Designing a minibinder against a bacterial gamma-glutamylcyclotransferase

This site on a bacterial gamma-glutamylcyclotransferase mixes oily side chains with long, positively charged ones, spread over helices and exposed loops. A binder has to cover the nonpolar surface while leaving the charges with a partner or with water, and each polar contact has to repay the cost of shedding that water. The structures and outcomes below all come from computation, and no affinity has been measured.

Target sequence: MYYFAYGSNMDQADLDRWCEEKGFKKIHFKQVIPAKLVGYQLLFNYYSLSRAGGAANIQESTDHGVYGLLVELEDQHLLTIRAKEGFPRNYDEIFVDVEGLDGTTYQDVVTYQVVPAKRTSDHQPPSRYYLDLIIHNARKYGFPMDYIRMLEGVRHQQK

Starting binder, with three helices: MDPELDKKLDELLDRLFMAAANPDASDEEIKALGKAIREVAGKIEPDATERYQKVIERLLRDRRR

Backbone model:
């Protein structure tokens, strides 16, 4: 099955460390494809207690796109992703179509969106560490420079 | 909001998905976790308890495979 990661779950080392700390089996990604979710905007309007700071969210926005990784998973590994996302409490499952950077469209991809009750009206600054996980992978997987500059401009916690 | 109940609910959800991923875990263990989750959620997120129940029911159905 296909899963779209746009936040810290793009970072394999962070995911591996979380799995080890929590006692979940390590997730093996069968395939990782840089991709774009058209018609959504990345924002930080959710405070994560586990991150002690703002965490990434997506919301519909006609003139925007969110870059991330399209990941092929075995079905059992989705249970681990659900746990990490705090599903259904913090994030809910939505199904979207994503465009691989090679131009291929992938349909019915699961991704995660903050539940309405947990969305704040104001920006919640992420920690520098959390934001750096996203920027690092954005550079690693060749996301557009305009998108990376937007990420670098996100207001983050000072310390 | 009670930070201890908030943390407890997250911990129970972690345990639920870990049990669901373990083929040796029993359906009764998953049902017991579901009951505990609904009890805690009822104290801090009463409007969301049906969503938790639907997730528990899906997990139990999926385990028959």
């Amino acid at each position: 099955m296909y899963y779209f990661a746009y936040g810290s779950n793009m970072d394999q080392a962070d995911l591996d460390r979380w799995c080890e700390e929590k006692g979940f089996k390590k997730i093996h990604f069968k395939q990782v494809i840089p991709a774009k979710l058209v018609g959504y905007q990345l924002l930080f309007n959710y405070y994560s207690l586990s991150r002690a700071g703002g965490a990434a969210n997506i919301q519909e926005s006609t003139d925007h796109g969110v870059y991330g990784l399209l990941v092929e998973l075995e079905d059992q590994h989705l249970l681990t992703i659900r746990a990490k996302e705090g599903f259904p409490r913090n994030y809910d499952e939505i199904f979207v179509d994503v465009e691989g950077l090679d131009g291929t469209t992938y349909q019915d991809v699961v991704t995660y969106q903050v539940v309405p009750a947990k969305r704040t009206s104001d920006h919640q600054p992420p920690s520098r560490y959390y934001l750096d996980l996203i920027i690092h992978n954005a550079r690693k997987y060749g996301f557009p420079m305009d998108y990376i500059r937007m990420l670098e401009g996100v207001r983050h916690q000072q310390k | 909001m009670d930070p201890e109940l908030d943390k407890k609910l997250d911990e129970l959800l972690d345990r639920l998905f870990m049990a669901a991923a373990n083929p040796d875990a029993s359906d009764e263990e998953i049902k017991a976790l579901g009951k505990a989750i609904r009890e805690v959620a009822g104290k801090i997120e009463p409007d969301a308890t049906e969503r938790y129940q639907k997730v528990i029911e899906r997990l139990l159905r999926d385990r028959r495979r």

At the start, binder D6, L9, D10, L13, E45 and Y52 surround target R89. Binder F17 lies against target L79, R82, A83 and F87, while binder D14 and M18 face the target's K22 to F24 stretch. Each round makes replacements in the best design so far, called the reference, and is compared with it.

Round 1. M18K is worth a look, because it is predicted to impair binding. In helix 1, the binder's methionine rests against target G23 and F24. Lysine keeps the F24 contact and hydrogen bonds to the backbone of target K22, but leaves G23. That exchange does not clearly explain the loss, and the starting design remains the reference.

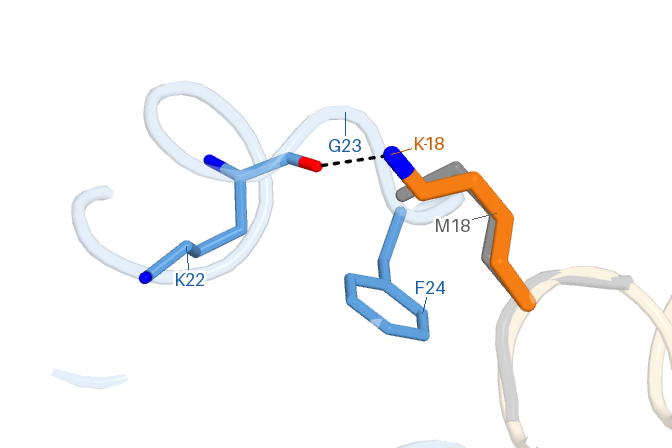
M18K beside target K22, G23 and F24, with the old side chain gray, the new one orange and target residues blue. Dashes in these pictures mark polar contacts in a single prediction; some don't hold up in repeat predictions, and the text doesn't count them.

Round 2. The D10E+V55F variant is one to drop, with far worse predicted binding. Binder D10 forms a salt bridge with target R89, and V55, in helix 3, sits against target F87 and P88. The variant cannot be placed reliably on the target, so its contacts are unknown. A phenyl ring may be too large for the valine's space, but the replacements are not tested separately.

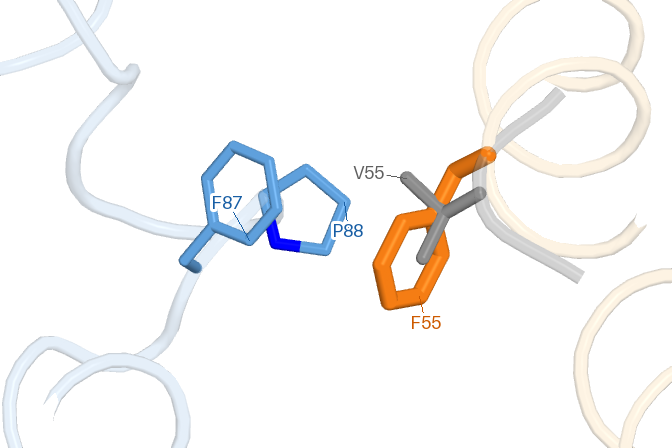
V55F with target F87 and P88.

Round 3. D10E+F17R against the reference: weaker in the prediction, and not kept. Binder E10 preserves the salt bridge with target R89. R17 keeps target A83 and hydrogen bonds to the backbone of G86 and F87, but gives up the ring's packing against L79, R82 and F87. Binder D62 gains a salt bridge to target R82, while D14 loses its bridge to target K22. Lost nonpolar cover is a plausible cause, though D10E may contribute.

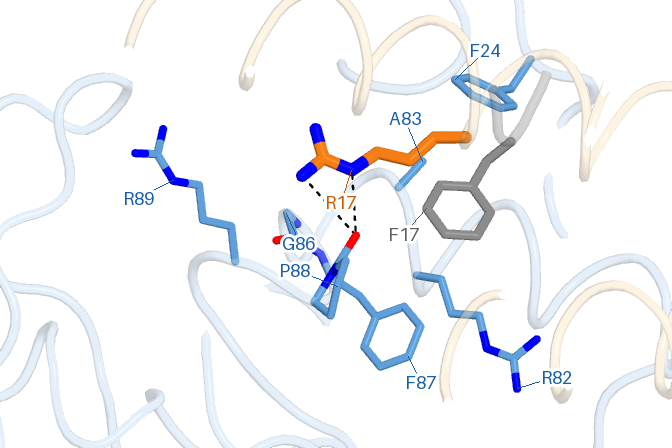
F17R among target F24, R82, A83, G86, F87, P88 and R89.

Round 4. L9K+L13I deserves a look, because it sharply impairs predicted binding. Both binder leucines lie against target R89, and no dependable model of the complex emerges without them. Lysine would bring a positive charge close to that arginine, while isoleucine branches nearer the backbone and suits a helix less well. Either could matter, and the leucines stay.

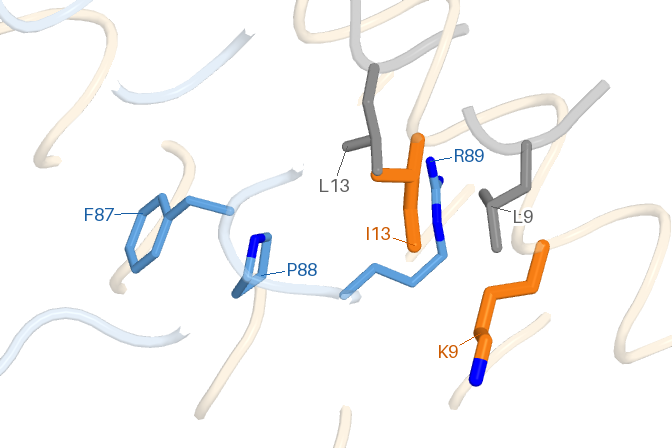
L9K and L13I near target F87, P88 and R89.

Round 5. The L9S+F17I variant is dropped, as it is expected to bind far worse. Its position on the target is uncertain. Serine offers little to cover the stem of target R89, and isoleucine lacks the broad face that binder F17 lays across target L79, R82, A83 and F87. Less packing at both spots is a reasonable guess at the cause.

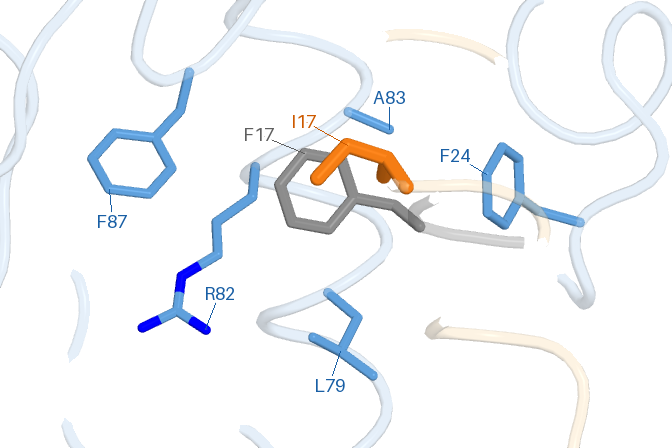
F17I with target F24, L79, R82, A83 and F87.

Round 6. L59I against the reference: weaker computed binding. This helix 3 leucine only grazes target L79 and R82, and isoleucine makes no lasting contact. So small a change in contacts hardly explains the result, although the branched side chain might disturb the binder's own helix. L59 stays.

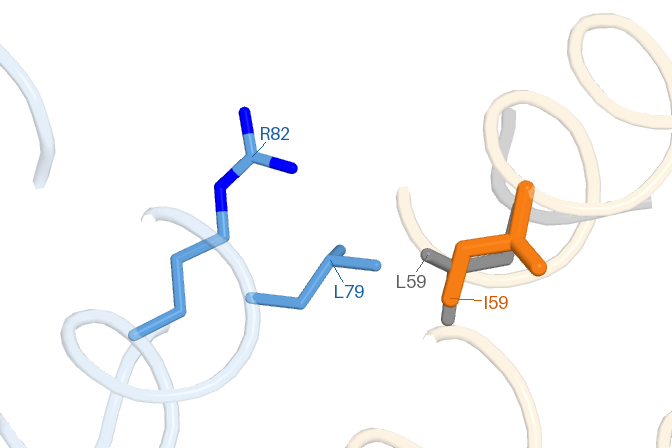
L59I near target L79 and R82.

Round 7. E45R+L59K merits attention, because it greatly impairs modelled binding. Binder E45, in a loop, lies along target R89 and forms a salt bridge with it, so arginine would turn attraction into repulsion. K59 would add a positive charge near target R82. No reliable bound arrangement is found, which leaves both explanations as inferences, and the pair is discarded.

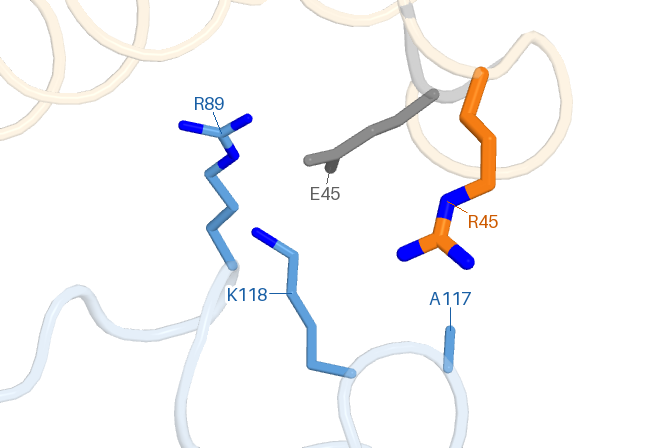
E45R, laid onto the reference pose, with target R89, A117 and K118.

Round 8. The D14I variant is a keeper, predicted to bind far better. The binder's aspartate forms a salt bridge with target K22, whereas isoleucine nestles against both K22 and F24. An exposed salt bridge often earns little, because water already satisfies both charges. Covering the lysine's hydrocarbon stem and the neighbouring ring appears to be worth much more. The D14I design becomes the reference.

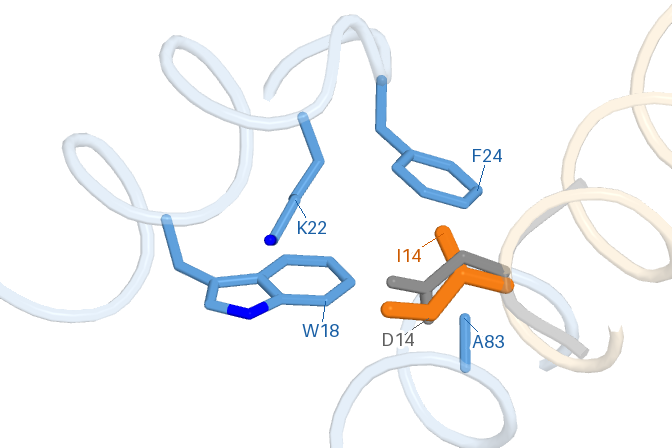
D14I with target W18, K22, F24 and A83.

Round 9. I14Q+R51K against the reference: far weaker by prediction. Binder Q14 still touches target K22 but loses F24. In helix 3, K51 stays against target P88 without the hydrogen bond that arginine makes to its backbone. Losing F24 fits the reading of round 8, but the lost hydrogen bond may share the blame. Neither replacement is kept.

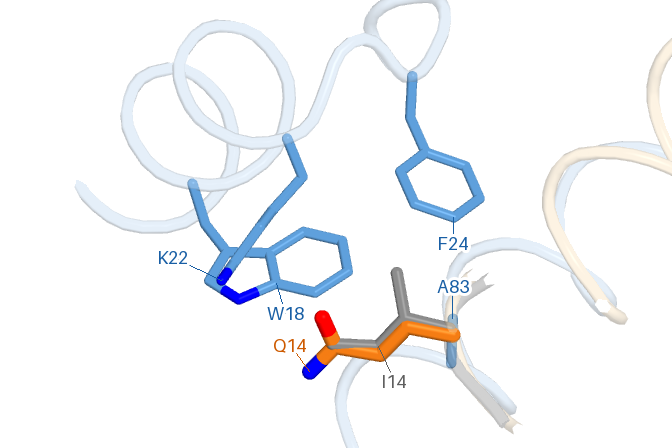
I14Q with target W18, K22, F24 and A83.

Round 10. A20H+V55N is worth examining, because it severely impairs predicted binding. Binder A20 sits against target L79, and V55 against target F87 and P88. Histidine adds bulk, and asparagine puts a polar amide on a nonpolar surface. Either might be a poor match, but the modelled complex is too uncertain to tell. The reference stands.

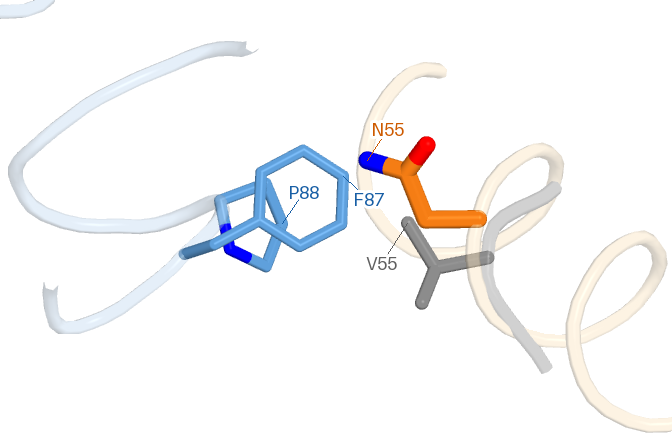
V55N with target F87 and P88.

Round 11. The M18K variant, now built on the I14 design, shows no real gain or loss in predicted binding. As in round 1, lysine leaves target G23, keeps F24 and hydrogen bonds to the K22 backbone. The same contact changes thus give different outcomes in different backgrounds. Perhaps binder I14 makes the methionine less important by also covering F24. M18 is retained.

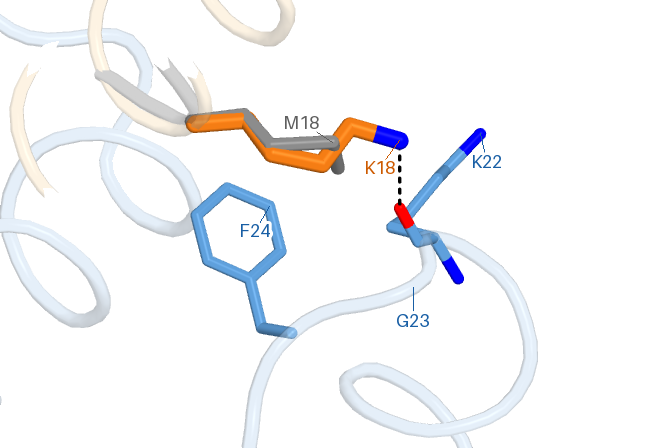
M18K with target K22, G23 and F24.

Round 12. R15A against the reference: about equivalent in the model. Neither side chain at this helix 1 position holds a contact with the target, which probably explains the tolerance. A salt bridge appears between binder R51 and target D92, without an evident benefit. The reference is unchanged.

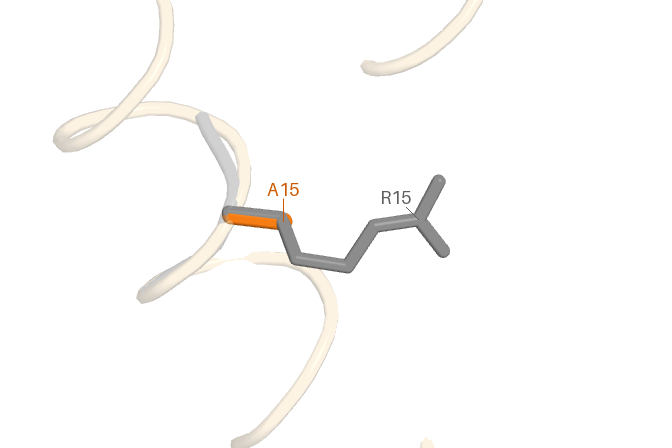
R15A, with no target residue close enough to be drawn.

Round 13. D6Q+I14F repays a look, because it strongly impairs computed binding. Binder Q6 hydrogen bonds to target R89 but cannot form the aspartate's salt bridge, and binder Y52 loses its contact with R89. F14 reaches target W18 and A83 as well as K22 and F24. The wider contact does not rescue the pair, which is rejected. The missing charge, the larger ring or both could be responsible.

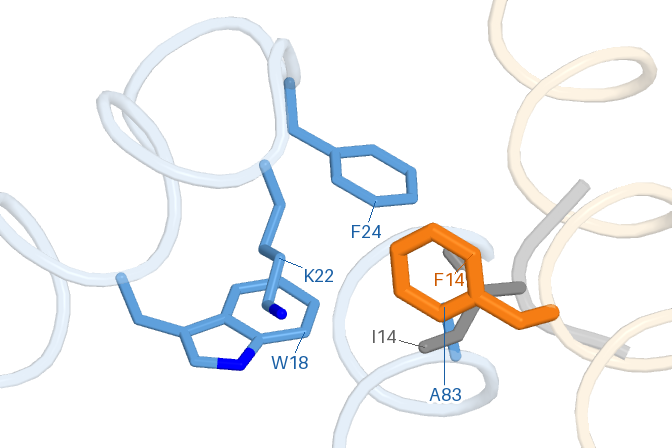
I14F with target W18, K22, F24 and A83.

Round 14. The L9E+E45D variant is dropped for worse predicted binding. Binder E9 stays against target R89 and adds a salt bridge, but the shorter D45 no longer reaches the target. Binder L13 and Y52 also lose contact with R89. The new charge pair seemingly does not make up for the arrangement it displaces.

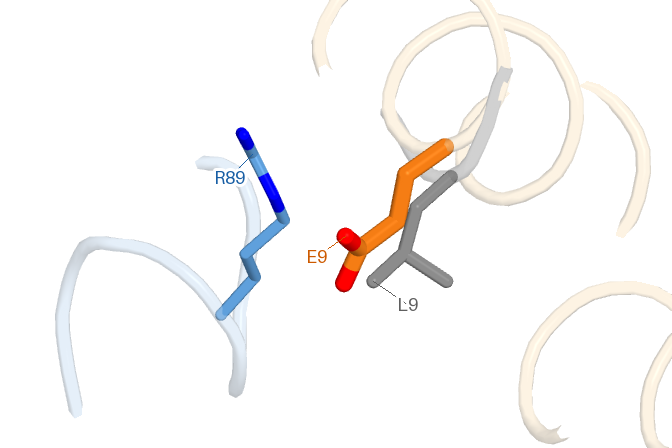
L9E beside target R89.

Round 15. D10H+E45W against the reference: far weaker modelled binding, so it is set aside. Binder H10 touches and hydrogen bonds to target R89, while W45 lies against target K118 instead. Both original salt bridges to R89 from these positions are gone, as is the binder's Y52 contact with it. Binder R58 gains a bridge to target E93, but stripping acids from around R89 probably outweighs that.

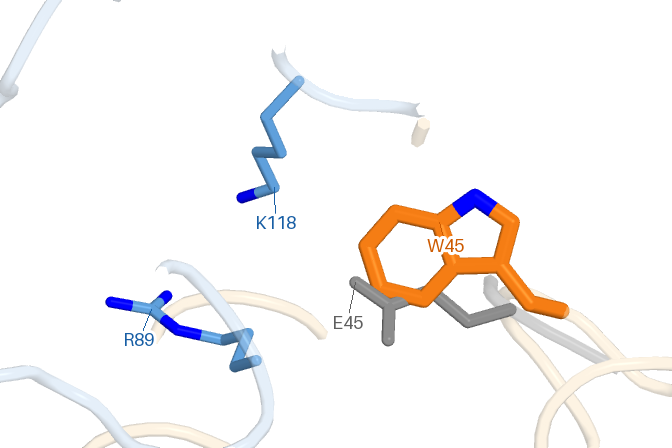
E45W with target R89 and K118.

Round 16. L9D+I44D is worth a look, because it greatly impairs predicted binding. Binder D9 forms a salt bridge with target R89, but D44, in helix 2, loses the isoleucine's light touch there, and E45 disengages from R89. New bridges from binder D6 to target K118 and binder E11 to target K22 do not compensate. Crowded acids may repel one another or unsettle the binder's fold. The pair is not kept.

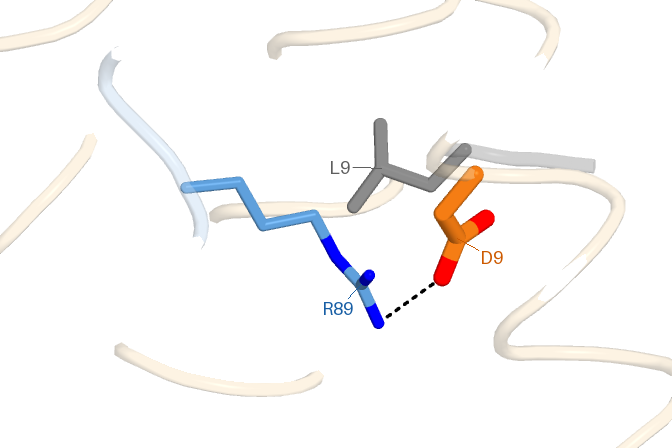
L9D beside target R89.

Round 17. The G42A+A48M variant is a keeper, with better predicted binding. Binder A48, in helix 3, makes no sustained target contact, whereas methionine reaches the nonpolar ring of target P88. Position 42 stays off the interface, though alanine may steady helix 2 better than glycine. The bridge from binder R51 to target D92 reappears, but it brought no gain in round 12. Neither replacement can be credited alone, and both join D14I in the reference.

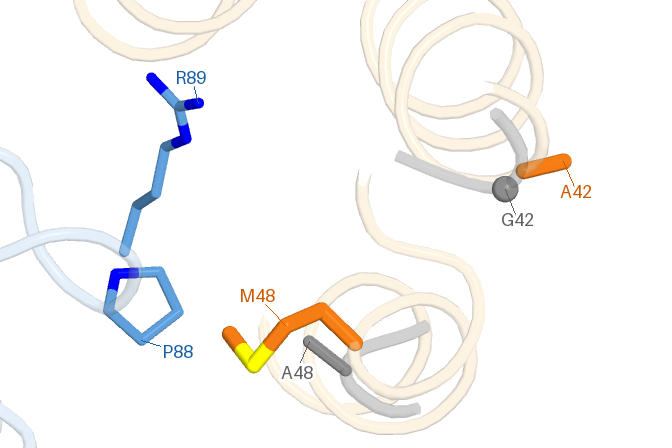
G42A and A48M, shown with target P88 and R89.

Round 18. D6N+Y52E against the reference: weaker in the prediction. Binder N6 keeps hydrogen bonding to target R89 but loses the salt bridge. Binder Y52 covers target P88 and R89, whereas glutamate merely brushes P88. Binder M48 shifts from P88 to R89, and R51 loses its bridge to target D92. The loss of charge and of aromatic cover could each contribute, and neither change is carried forward.

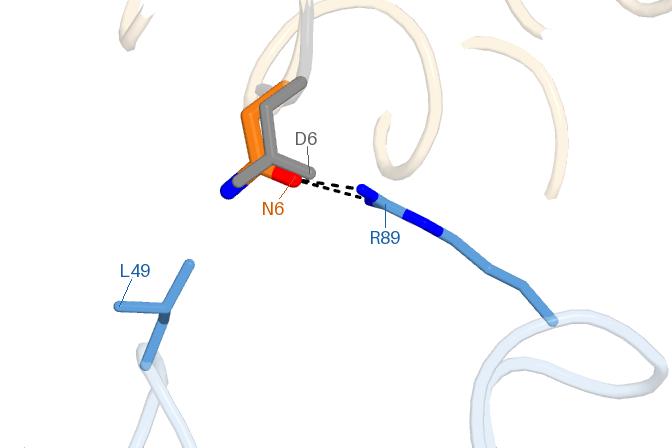
D6N with target L49 and R89.

Round 19. I14Y+R58W deserves attention, because it sharply impairs expected binding. In this reference, binder I14 rests on target F24. Tyrosine keeps that contact, touches target K22 and hydrogen bonds to its backbone. Binder position 58 has no persistent target contact before or after. These contacts do not explain the loss. As in round 13, an aromatic ring may fit position 14 poorly, but again a second replacement clouds the comparison. The reference stands.

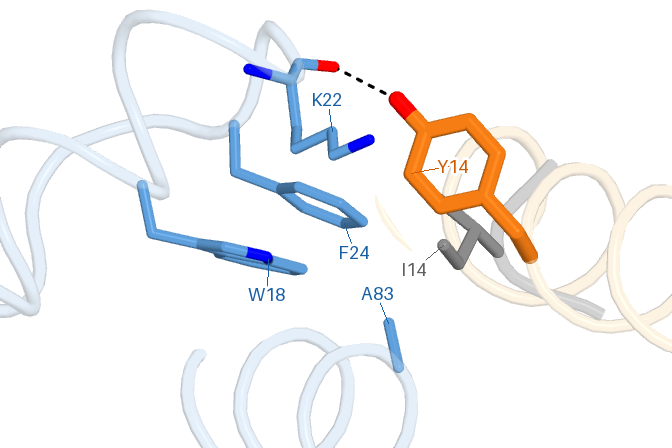
I14Y with target W18, K22, F24 and A83.

The best design overall is D14I+G42A+A48M. It has a confidently modelled interface and is predicted to bind far better than the start.

Final binder sequence: MDPELDKKLDELLIRLFMAAANPDASDEEIKALGKAIREVAAKIEPDMTERYQKVIERLLRDRRR

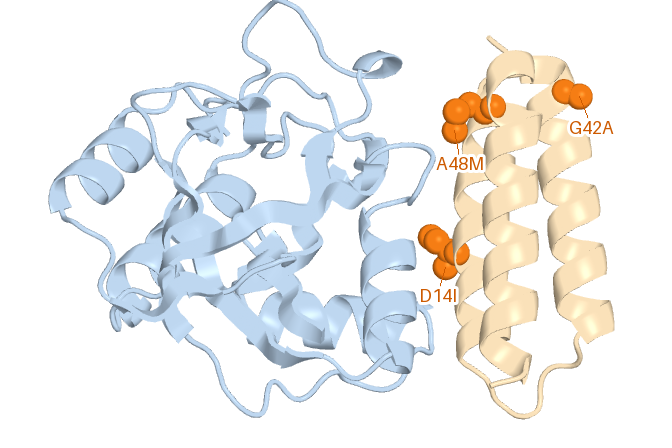
The whole final complex, with the target pale blue, the binder pale orange and the side chains that differ from the start as orange spheres.

The predictions favor a binder that surrounds target R89 with both charge and nonpolar cover: acids at binder D6, D10 and E45, with L9, L13 and Y52 against the arginine. They favor aromatic F17 over target L79, R82, A83 and F87, and compact V55 against F87 and P88. Binder M48, introduced together with A42, joins R51 and Y52 at target P88. Most of these preferences rest on paired replacements. The clearest single lesson is isoleucine in place of aspartate at binder position 14, covering target F24 alongside M18.

The predictions disfavor variants that remove or reverse the charges around target R89, trade binder L9 for a charged or polar residue, or put glutamine or an aromatic ring at position 14. They also favor keeping leucine at binder position 59. An extra salt bridge or hydrogen bond is not in itself a reason to expect tighter binding, especially when it comes at the cost of existing packing.